Nanobody changes against a bacterial MazG domain protein

The target is a bacterial NTP pyrophosphohydrolase MazG putative catalytic core domain-containing protein.

Target sequence: MDLTAFAIQIFEDNKKKGFWDEKRNVGEMLMLVVSELGEAIEARRKGRMCKEQKSMELFALNVKDTFEDEIADAIIRLLDMCGGLEIDIHWHVFAKLEYNKTRERLHGKKY

Starting nanobody, numbered sequentially along the chain: EVQLVESGGGVVQPGGSLRLSCVASRINFSRRWMAWYRQTPGNQRDWLATINPGGSSYYADSVKGRFTVSRDNAKNTVYLQMNSLRPEDTALYYCRDWRGDYWGQGTLVTVSS

Modelled complex:
Amino acid sequence: MDLTAFAIQIFEDNKKKGFWDEKRNVGEMLMLVVSELGEAIEARRKGRMCKEQKSMELFALNVKDTFEDEIADAIIRLLDMCGGLEIDIHWHVFAKLEYNKTRERLHGKKY
Amino acid sequence: EVQLVESGGGVVQPGGSLRLSCVASRINFSRRWMAWYRQTPGNQRDWLATINPGGSSYYADSVKGRFTVSRDNAKNTVYLQMNSLRPEDTALYYCRDWRGDYWGQGTLVTVSS
Repeated sequence: MDLTAFAIQIFEDNKKKGFWDEKRNVGEMLMLVVSELGEAIEARRKGRMCKEQKSMELFALNVKDTFEDEIADAIIRLLDMCGGLEIDIHWHVFAKLEYNKTRERLHGKKY
Repeated sequence: EVQLVESGGGVVQPGGSLRLSCVASRINFSRRWMAWYRQTPGNQRDWLATINPGGSSYYADSVKGRFTVSRDNAKNTVYLQMNSLRPEDTALYYCRDWRGDYWGQGTLVTVSS
């Protein structure tokens, strides 16, 4: 999967829904991601985890507001932002993973 | 003022191919993300493909594997190669400069037997 293509599609779909009609503040967008992660922490603390039987028909019952769902919300918000800001997120993620392989080989030397 | 001129549309049979062009003027083309959209009557424009300044390309699922976006920075031109065309690809096709608010006039593609 190409993460940048996915980010662009999420952004375009959200743009059609009007979420980008006004100029977006980057700090605000990032704080909304943080808020989703805060919801994920709360869900985990309360034991709200996605049930084993999940489907679109059972989404509201078994998936919505769970730990896993809040993580998905945070990811969707990040990808929407990447699309709207013209960030080639696929390149950045994969370049960073490749960079980390080099650092893993040198791990003891950097500590 | 930024100007975008699409061309290359026409009538083609199902399974056929067309190559669309979009010539941009009065922009720093080599630094711009360029994109293709299409529109059918009564609907919003749909995103199809995007190409960044370095030549990396990204596609909507509906056209992935059939359409290819490319650019020629020396000619300030972005292309859309459309293969394996289907009747549902019939639409008005637009290019766009991502940072600009400008659309071209569009070029009509009709896929019919």

Every structure and binding outcome here comes from computation rather than experiment.

Candidate 1. The changes are W33P+R99D. The binder's W33, in CDR1, rests against target T4, E86 and D88, while R99, in CDR3, lies against E86. This binder is predicted to underperform the starting design, and no reliable bound structure emerges. Losing a broad aromatic surface could hurt, as could placing an acid near E86, but the two effects cannot be separated.

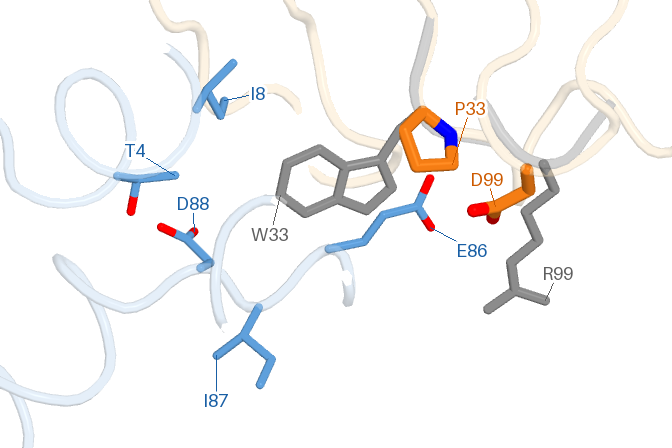
W33P+R99D is overlaid on the earlier design's pose near target T4, E86 and D88, with old side chains gray, new ones orange and target residues blue. Only one of the repeated predictions is pictured each time, with dashes for its possible hydrogen bonds; the text follows the consensus of the predictions, so the two can differ.

Candidate 2. N52Y replaces a CDR2 asparagine that hydrogen-bonds to target D88. Predicted recognition of the target is poorer, and the model cannot place the binder with confidence. A large, rigid ring may fit badly beside this target loop. The starting design remains the best so far.

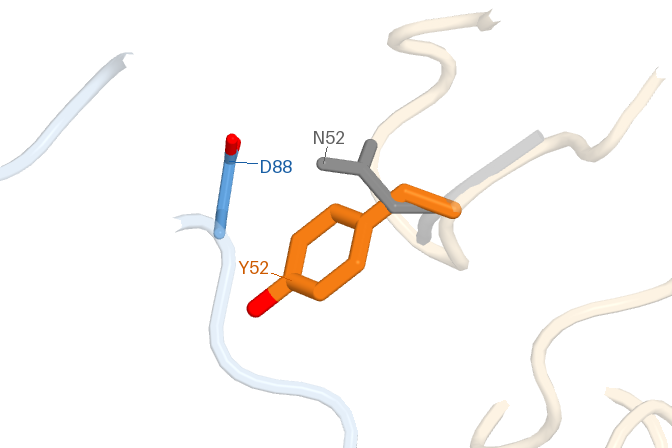
N52Y is shown beside target D88.

Candidate 3. The binder is altered by Y58L+Y59F, both in CDR2. Y58 covers target D2, T4, A5 and I8 and hydrogen-bonds to D88, whereas Y59 only grazes A5. The predicted grip loosens, and the binding geometry is uncertain. Y58 has more to lose and is the likelier cause, though the pair cannot establish that. Neither change is kept.

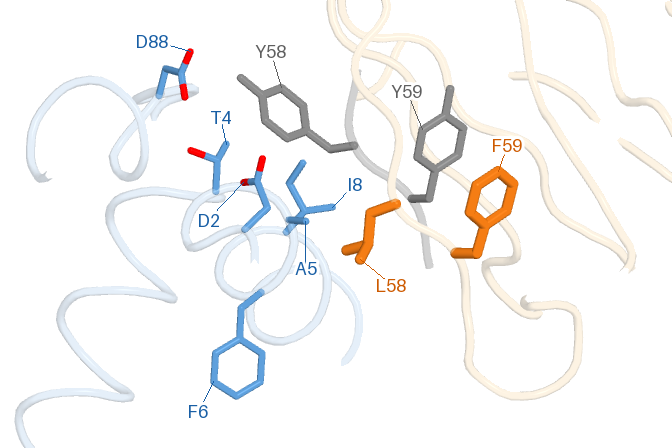
Y58L+Y59F is shown with target D2, T4, A5, I8 and D88.

Candidate 4. W33N puts a small amide in place of the CDR1 ring that lies on target T4, E86 and D88. Predicted affinity holds about steady. N33 hydrogen-bonds to E86, while the binder's T50 loses touch with target I8. The new polar contact may offset the lost packing, but with no net gain W33 stays.

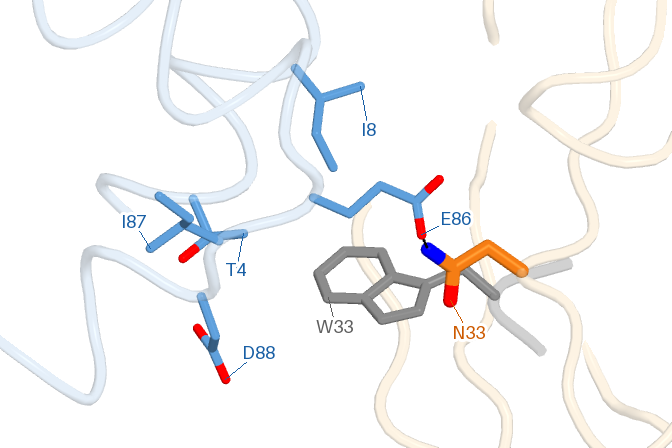
W33N is shown near target T4, E86 and D88.

Candidate 5. N52I exchanges the CDR2 amide that hydrogen-bonds to target D88 for a branched hydrocarbon. Computed affinity rises sharply, making this the best design so far. I52 packs against D88, and the binder's W33 gains contact with target I8 and I87 and a backbone hydrogen bond to E86. Binder Y58 loses its bond to D88, and Q44 and W47 give up packing on target K16 and Q9, respectively. A compact nonpolar side chain seems to let the binder settle more closely against the E86–D88 loop.

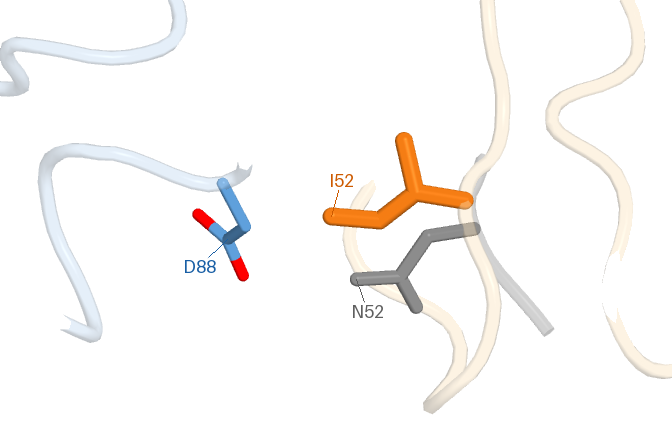
N52I is shown beside target D88.

Candidate 6. R31K swaps one basic residue for another at a CDR1 position with no lasting target contact. The prediction leaves the binder about as potent as the best design so far. K31 makes no lasting contact either, which probably explains the indifference, and R31 is retained.

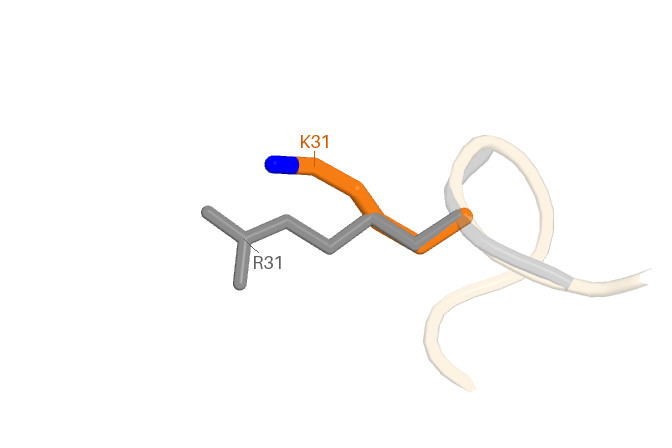
R31K is shown with no target residue close enough to draw.

Candidate 7. The changes are S57Q+W98P. The binder's S57, in CDR2, has no steady partner, but W98, in CDR3, touches target I8, F11, E12 and E86 and hydrogen-bonds to the G83 backbone. This binder is predicted to outperform the best design so far, and both changes carry forward. Q57 stays free of the target, while the P98 backbone hydrogen-bonds to K15. Binder D97 now approaches the like-charged E86, and W33 loses its backbone bond to that residue. Proline may hold CDR3 in a useful shape, though a contribution from Q57 cannot be excluded.

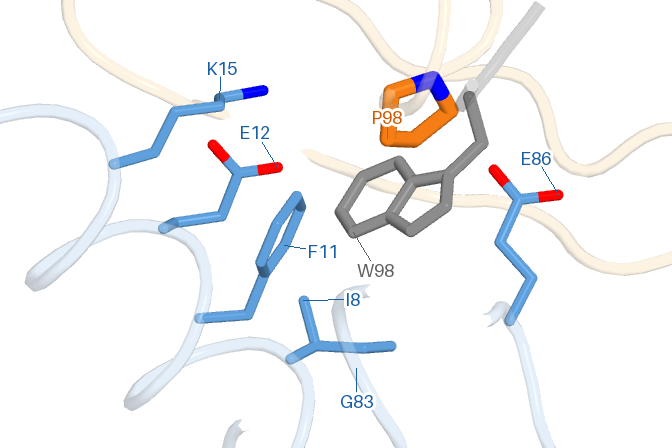
W98P is shown among target I8, F11, E12, K15, G83 and E86.

Candidate 8. I52K+P98N replaces the isoleucine resting on target D88 and the proline whose backbone bonds to K15. Predicted recognition is far poorer. K52 packs against D88 and forms a salt bridge with it, but N98 only brushes F11, E12, G83 and E86, without the K15 bond. Binder W33 gains contact with target T4. The new charge pair may be too little to repay the loss of isoleucine, proline or both, and the changes are dropped.

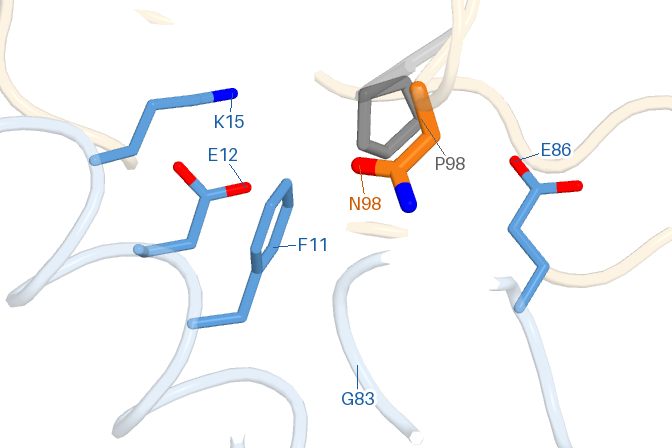
P98N is shown near target F11, E12, K15, G83 and E86.

Candidate 9. The binder is altered by S56N, at a CDR2 position that does not consistently reach the target. Its predicted grip stays much as it was. N56 finds no steady partner either, so the amide probably has little to offer here. S56 remains.

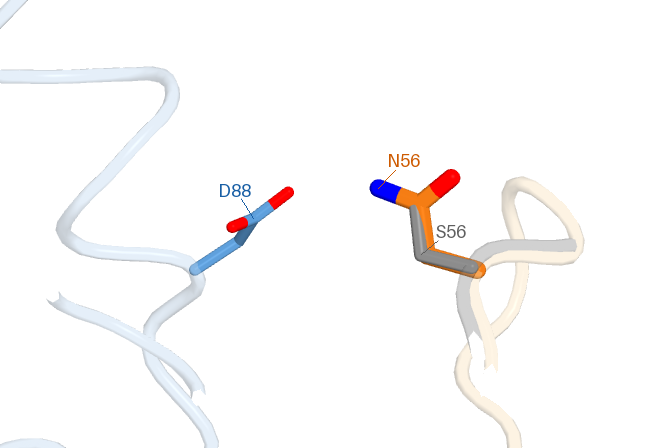
S56N is shown with target D88.

Candidate 10. P98F+G100S changes two CDR3 residues. The P98 backbone bonds to target K15, while G100 has no stable contact. Predicted affinity falls steeply, so neither change is adopted. F98 packs on F11 and E86 but lacks the K15 bond, and S100 stays off the target. Even the loss of binder D97's close approach to E86 does not rescue the pair. Both proline and glycine strongly influence backbone shape, so either replacement could disturb the loop.

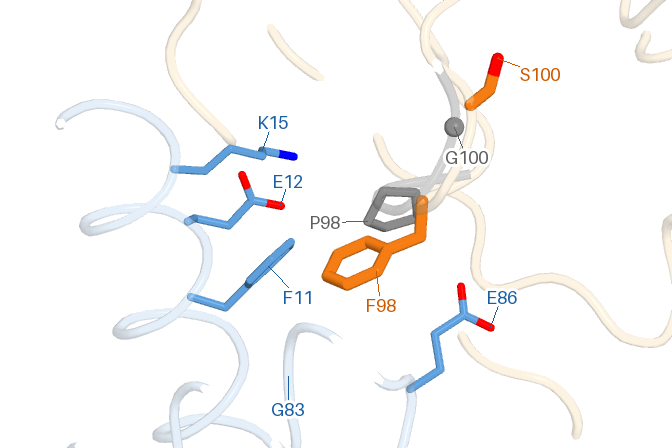
P98F+G100S is shown near target F11, E12, K15, G83 and E86.

Candidate 11. Y58E puts an acid in place of the CDR2 ring lying on target T4, A5 and I8. Computed affinity is far lower, no dependable pose is found, and Y58 stays. Glutamate is probably a poor cover for this largely nonpolar helix surface, and the target's D2 and D88 could repel it.

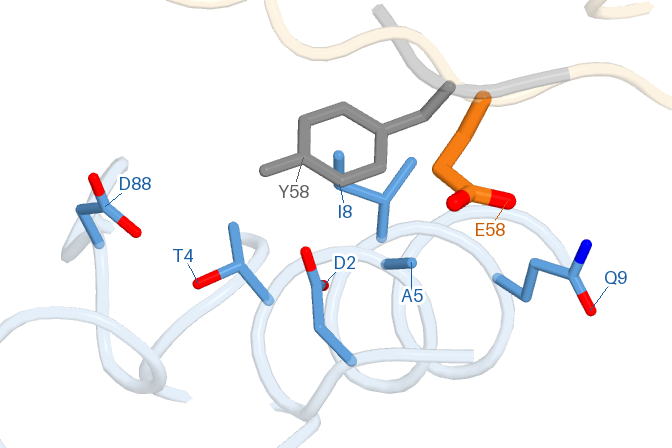
Y58E is shown with target D2, T4, A5, I8 and D88.

Candidate 12. Y58F+P98F removes the hydroxyl from the ring on target T4, A5 and I8 and replaces the proline bonded to K15. The binder is predicted to be far less potent, and the pair is discarded. F58 keeps the tyrosine's packing and adds D2, while F98 touches I8, F11 and E86. However, binder Y37 and residue 98 no longer bond to target K15, nor does Q44 to the K16 backbone. P98F is shared with candidate 10, which casts suspicion on it without clearing Y58F.

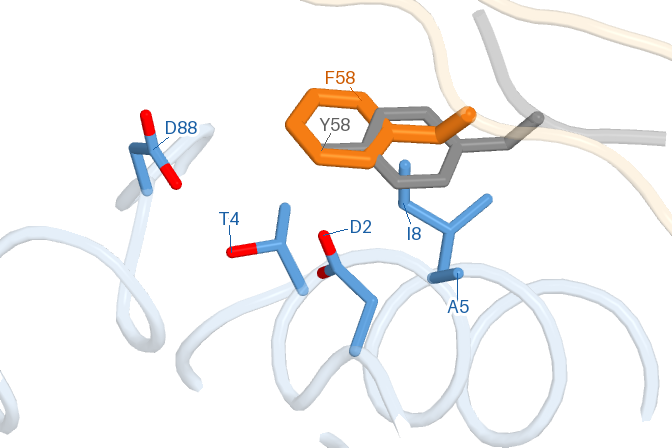
Y58F is shown with target D2, T4, A5, I8 and D88.

Candidate 13. The changes are R32K+P98L. The binder's R32, in CDR1, has no steady contact, and P98 bonds through its backbone to target K15. This binder is predicted to fall far short of the best design so far, which stands. K32 only skims E86, and L98 packs on F11 without the K15 bond. Binder W33 reaches target T4, R99 bonds to the G84 backbone, and D97 moves clear of E86. Those apparent gains may be outweighed by losing the proline, although its effect is not isolated.

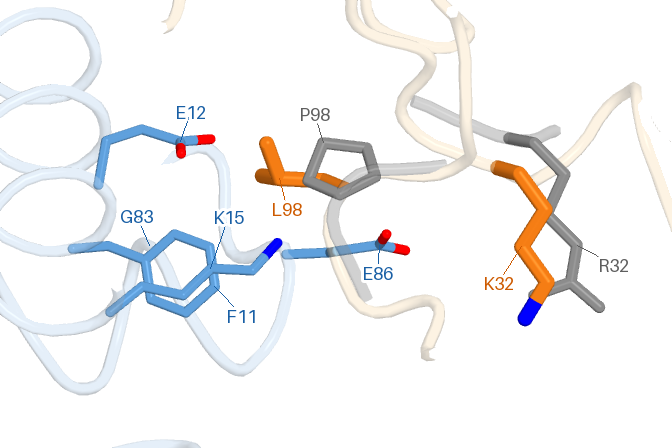
R32K+P98L is shown near target F11, K15, G83 and E86.

Candidate 14. I52N+R96Y restores the original asparagine beside target D88 and replaces a CDR3 arginine that sits near the like-charged K15. Predicted recognition is far poorer, with no trustworthy bound structure, and both changes are dropped. Undoing the gain of candidate 5 could account for this, so the result says little about tyrosine at 96.

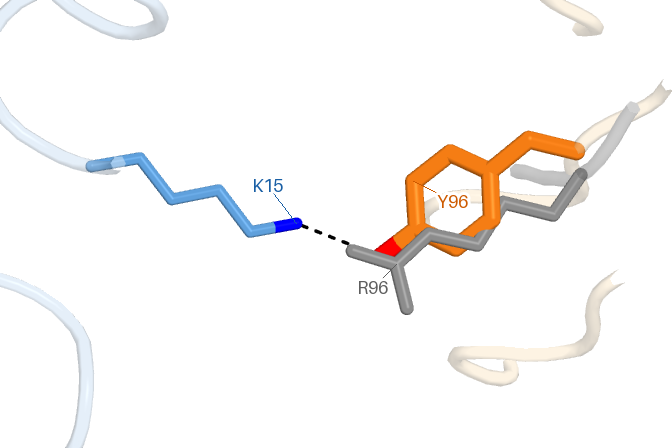
R96Y is shown beside target K15.

Candidate 15. The binder is altered by Y58L alone, replacing the ring on target T4, A5 and I8. Its predicted grip loosens greatly, so Y58 is kept. L58 touches the same residues, and binder W33 gains T4. Farther along the target helix, though, binder Y37 and P98 lose their bonds to K15, and Q44 loses its bond to the K16 backbone. Tyrosine may set the angle of the whole binder in a way that leucine cannot.

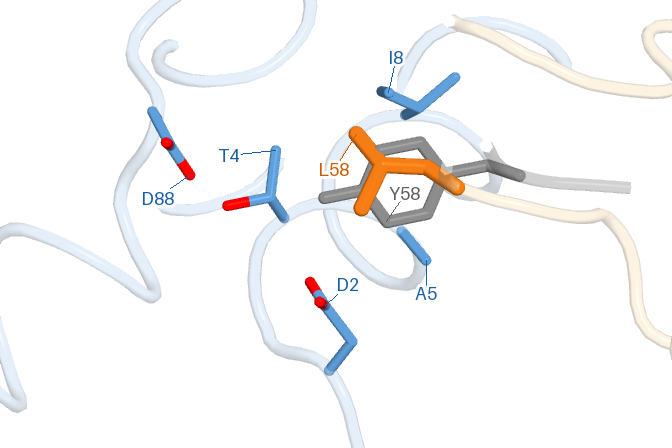
Y58L is shown with target D2, T4, A5, I8 and D88.

Candidate 16. I52R+P98K puts positive charges in place of the isoleucine on target D88 and the proline bonded to K15. Predicted affinity goes down sharply, and neither is carried forward. R52 packs and forms a salt bridge with D88, while K98 lies on F11 without the K15 bond. Binder W33 loses target D88, T50 loses I8, and D97 no longer crowds E86. As in candidate 8, a salt bridge seems unable to make up for the packing or loop shape given away.

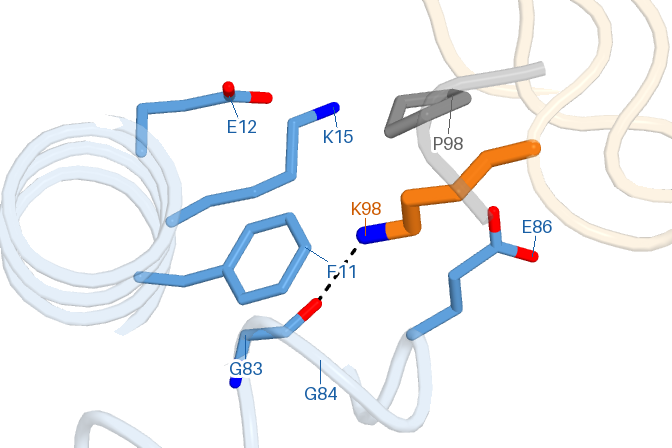
P98K is shown near target F11, E12, K15 and E86.

Candidate 17. I52M+P98D brings a flexible nonpolar chain to the position on target D88 and an acid to the position bonded to K15. Computed affinity drops far below that of the best design so far, and the pose is unreliable. Aspartate might be repelled by target E12 and E86, or methionine might fit less well than isoleucine, but there are no dependable contacts to decide it. Both are set aside.

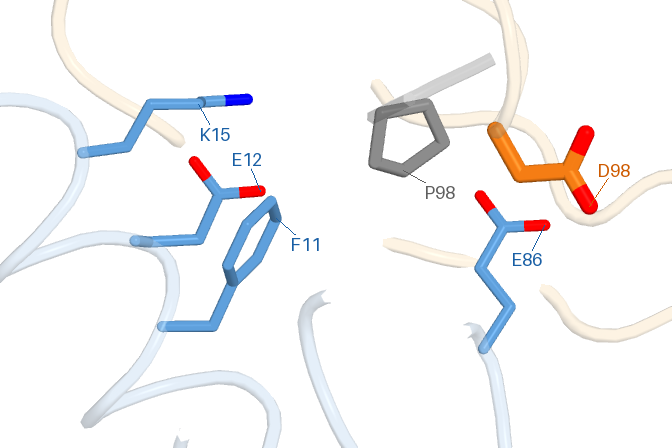
P98D is overlaid on the earlier design's pose near target F11, E12, K15 and E86.

Candidate 18. R32K+R96N changes a CDR1 arginine with no steady contact and the CDR3 arginine close to target K15. The binder is predicted to be more potent and becomes the best design so far. K32 forms a salt bridge with E86, and N96 has no steady contact, so the like-charge encounter with K15 is gone. Binder W33 gains target T4 and a backbone bond to E86, and P98 gains F11, while R99 leaves E86. Added attraction and relieved repulsion may both help. R32K made no such bridge in candidate 13, so its value probably depends on the surrounding residues.

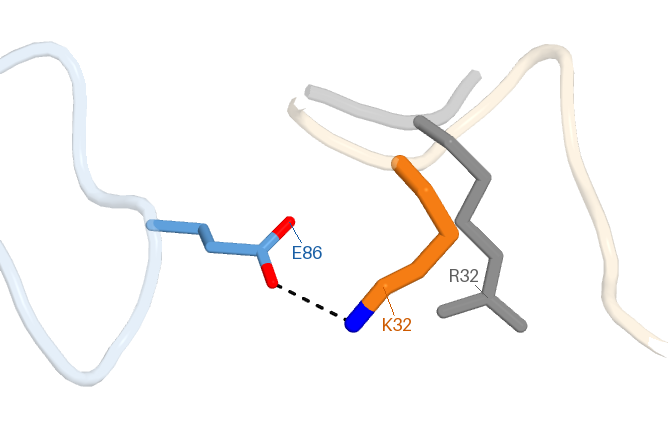
R32K is shown beside target E86.

Candidate 19. The changes are T50P+D97N. The binder's T50, in CDR2, touches target I8, and D97, in CDR3, lies near the like-charged E86. This binder is predicted to underperform the best design so far, and neither change is kept. P50 still touches I8, N97 hydrogen-bonds to E86, and binder W47 gains target Q9. However, K32 loses its salt bridge to E86, W33 loses D88, and P98 loses E86. Proline may strain the CDR2 strand, or N97 may compete with K32 for E86.

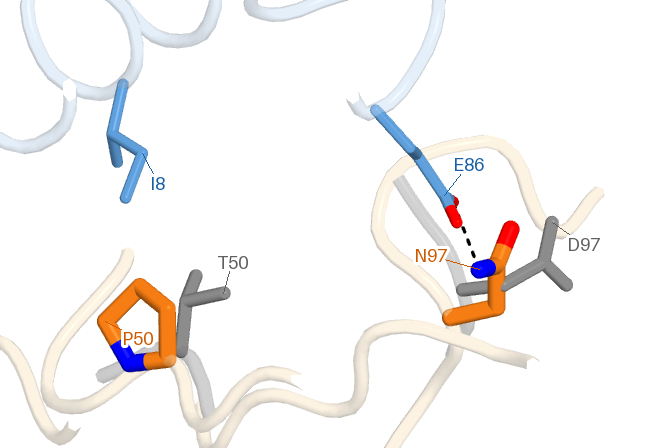
T50P+D97N is shown with target I8 and E86.

The best design overall is candidate 18, which carries R32K+N52I+S57Q+R96N+W98P. It is predicted to bind far better than the starting nanobody, with a confidently modelled interface.

Final sequence: EVQLVESGGGVVQPGGSLRLSCVASRINFSRKWMAWYRQTPGNQRDWLATIIPGGSQYYADSVKGRFTVSRDNAKNTVYLQMNSLRPEDTALYYCNDPRGDYWGQGTLVTVSS

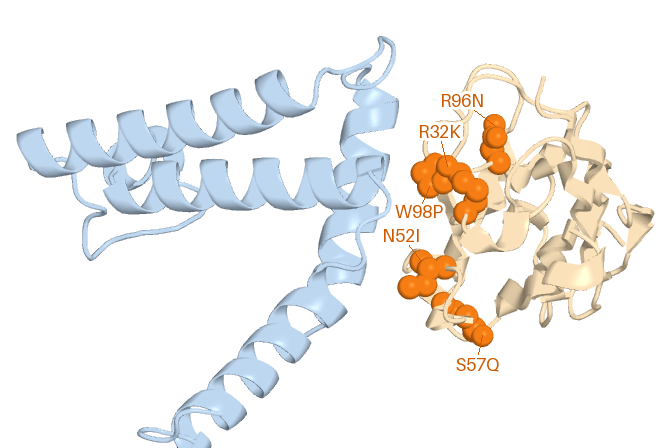
The whole final complex is shown with the target pale blue, the binder pale orange and the side chains that differ from the start as orange spheres.

The predictions favor a binder that spans the target's first helix and its E86–D88 loop. On the helix, target T4, A5 and I8 suit a tyrosine at binder position 58, with binder W33, W47 and T50 also covering I8. Farther along, the modelled partners are polar: binder Y37 bonds to target E12 and K15, Q44 to the K16 backbone, and D46 forms a salt bridge with K16. These framework residues were never varied, so their importance is inferred from the structures.

At the loop, the predictions favor a compact, branched isoleucine at binder position 52 against target D88, the clearest gain from a single change. Binder W33 spreads across target E86, I87 and D88, although asparagine did about as well there in the starting design. A lysine at 32 pairing with E86 is favored together with a neutral asparagine at 96. In CDR3, proline is preferred at 98, touching target F11 and E86 and bonding to K15, while binder R99 lies against target F11, W20 and G84.

The predictions argue against leucine or glutamate at 58, tyrosine at 52, and proline at 33 or 50, though those prolines were tried only in pairs. Every candidate that replaced P98 fared far worse, always alongside another change. The conservative swaps at 31 and 56 bring no predicted gain. Finally, a new salt bridge or the removal of a like-charge contact is not enough by itself: the favored designs also preserve the packing and hydrogen bonds across the rest of the interface.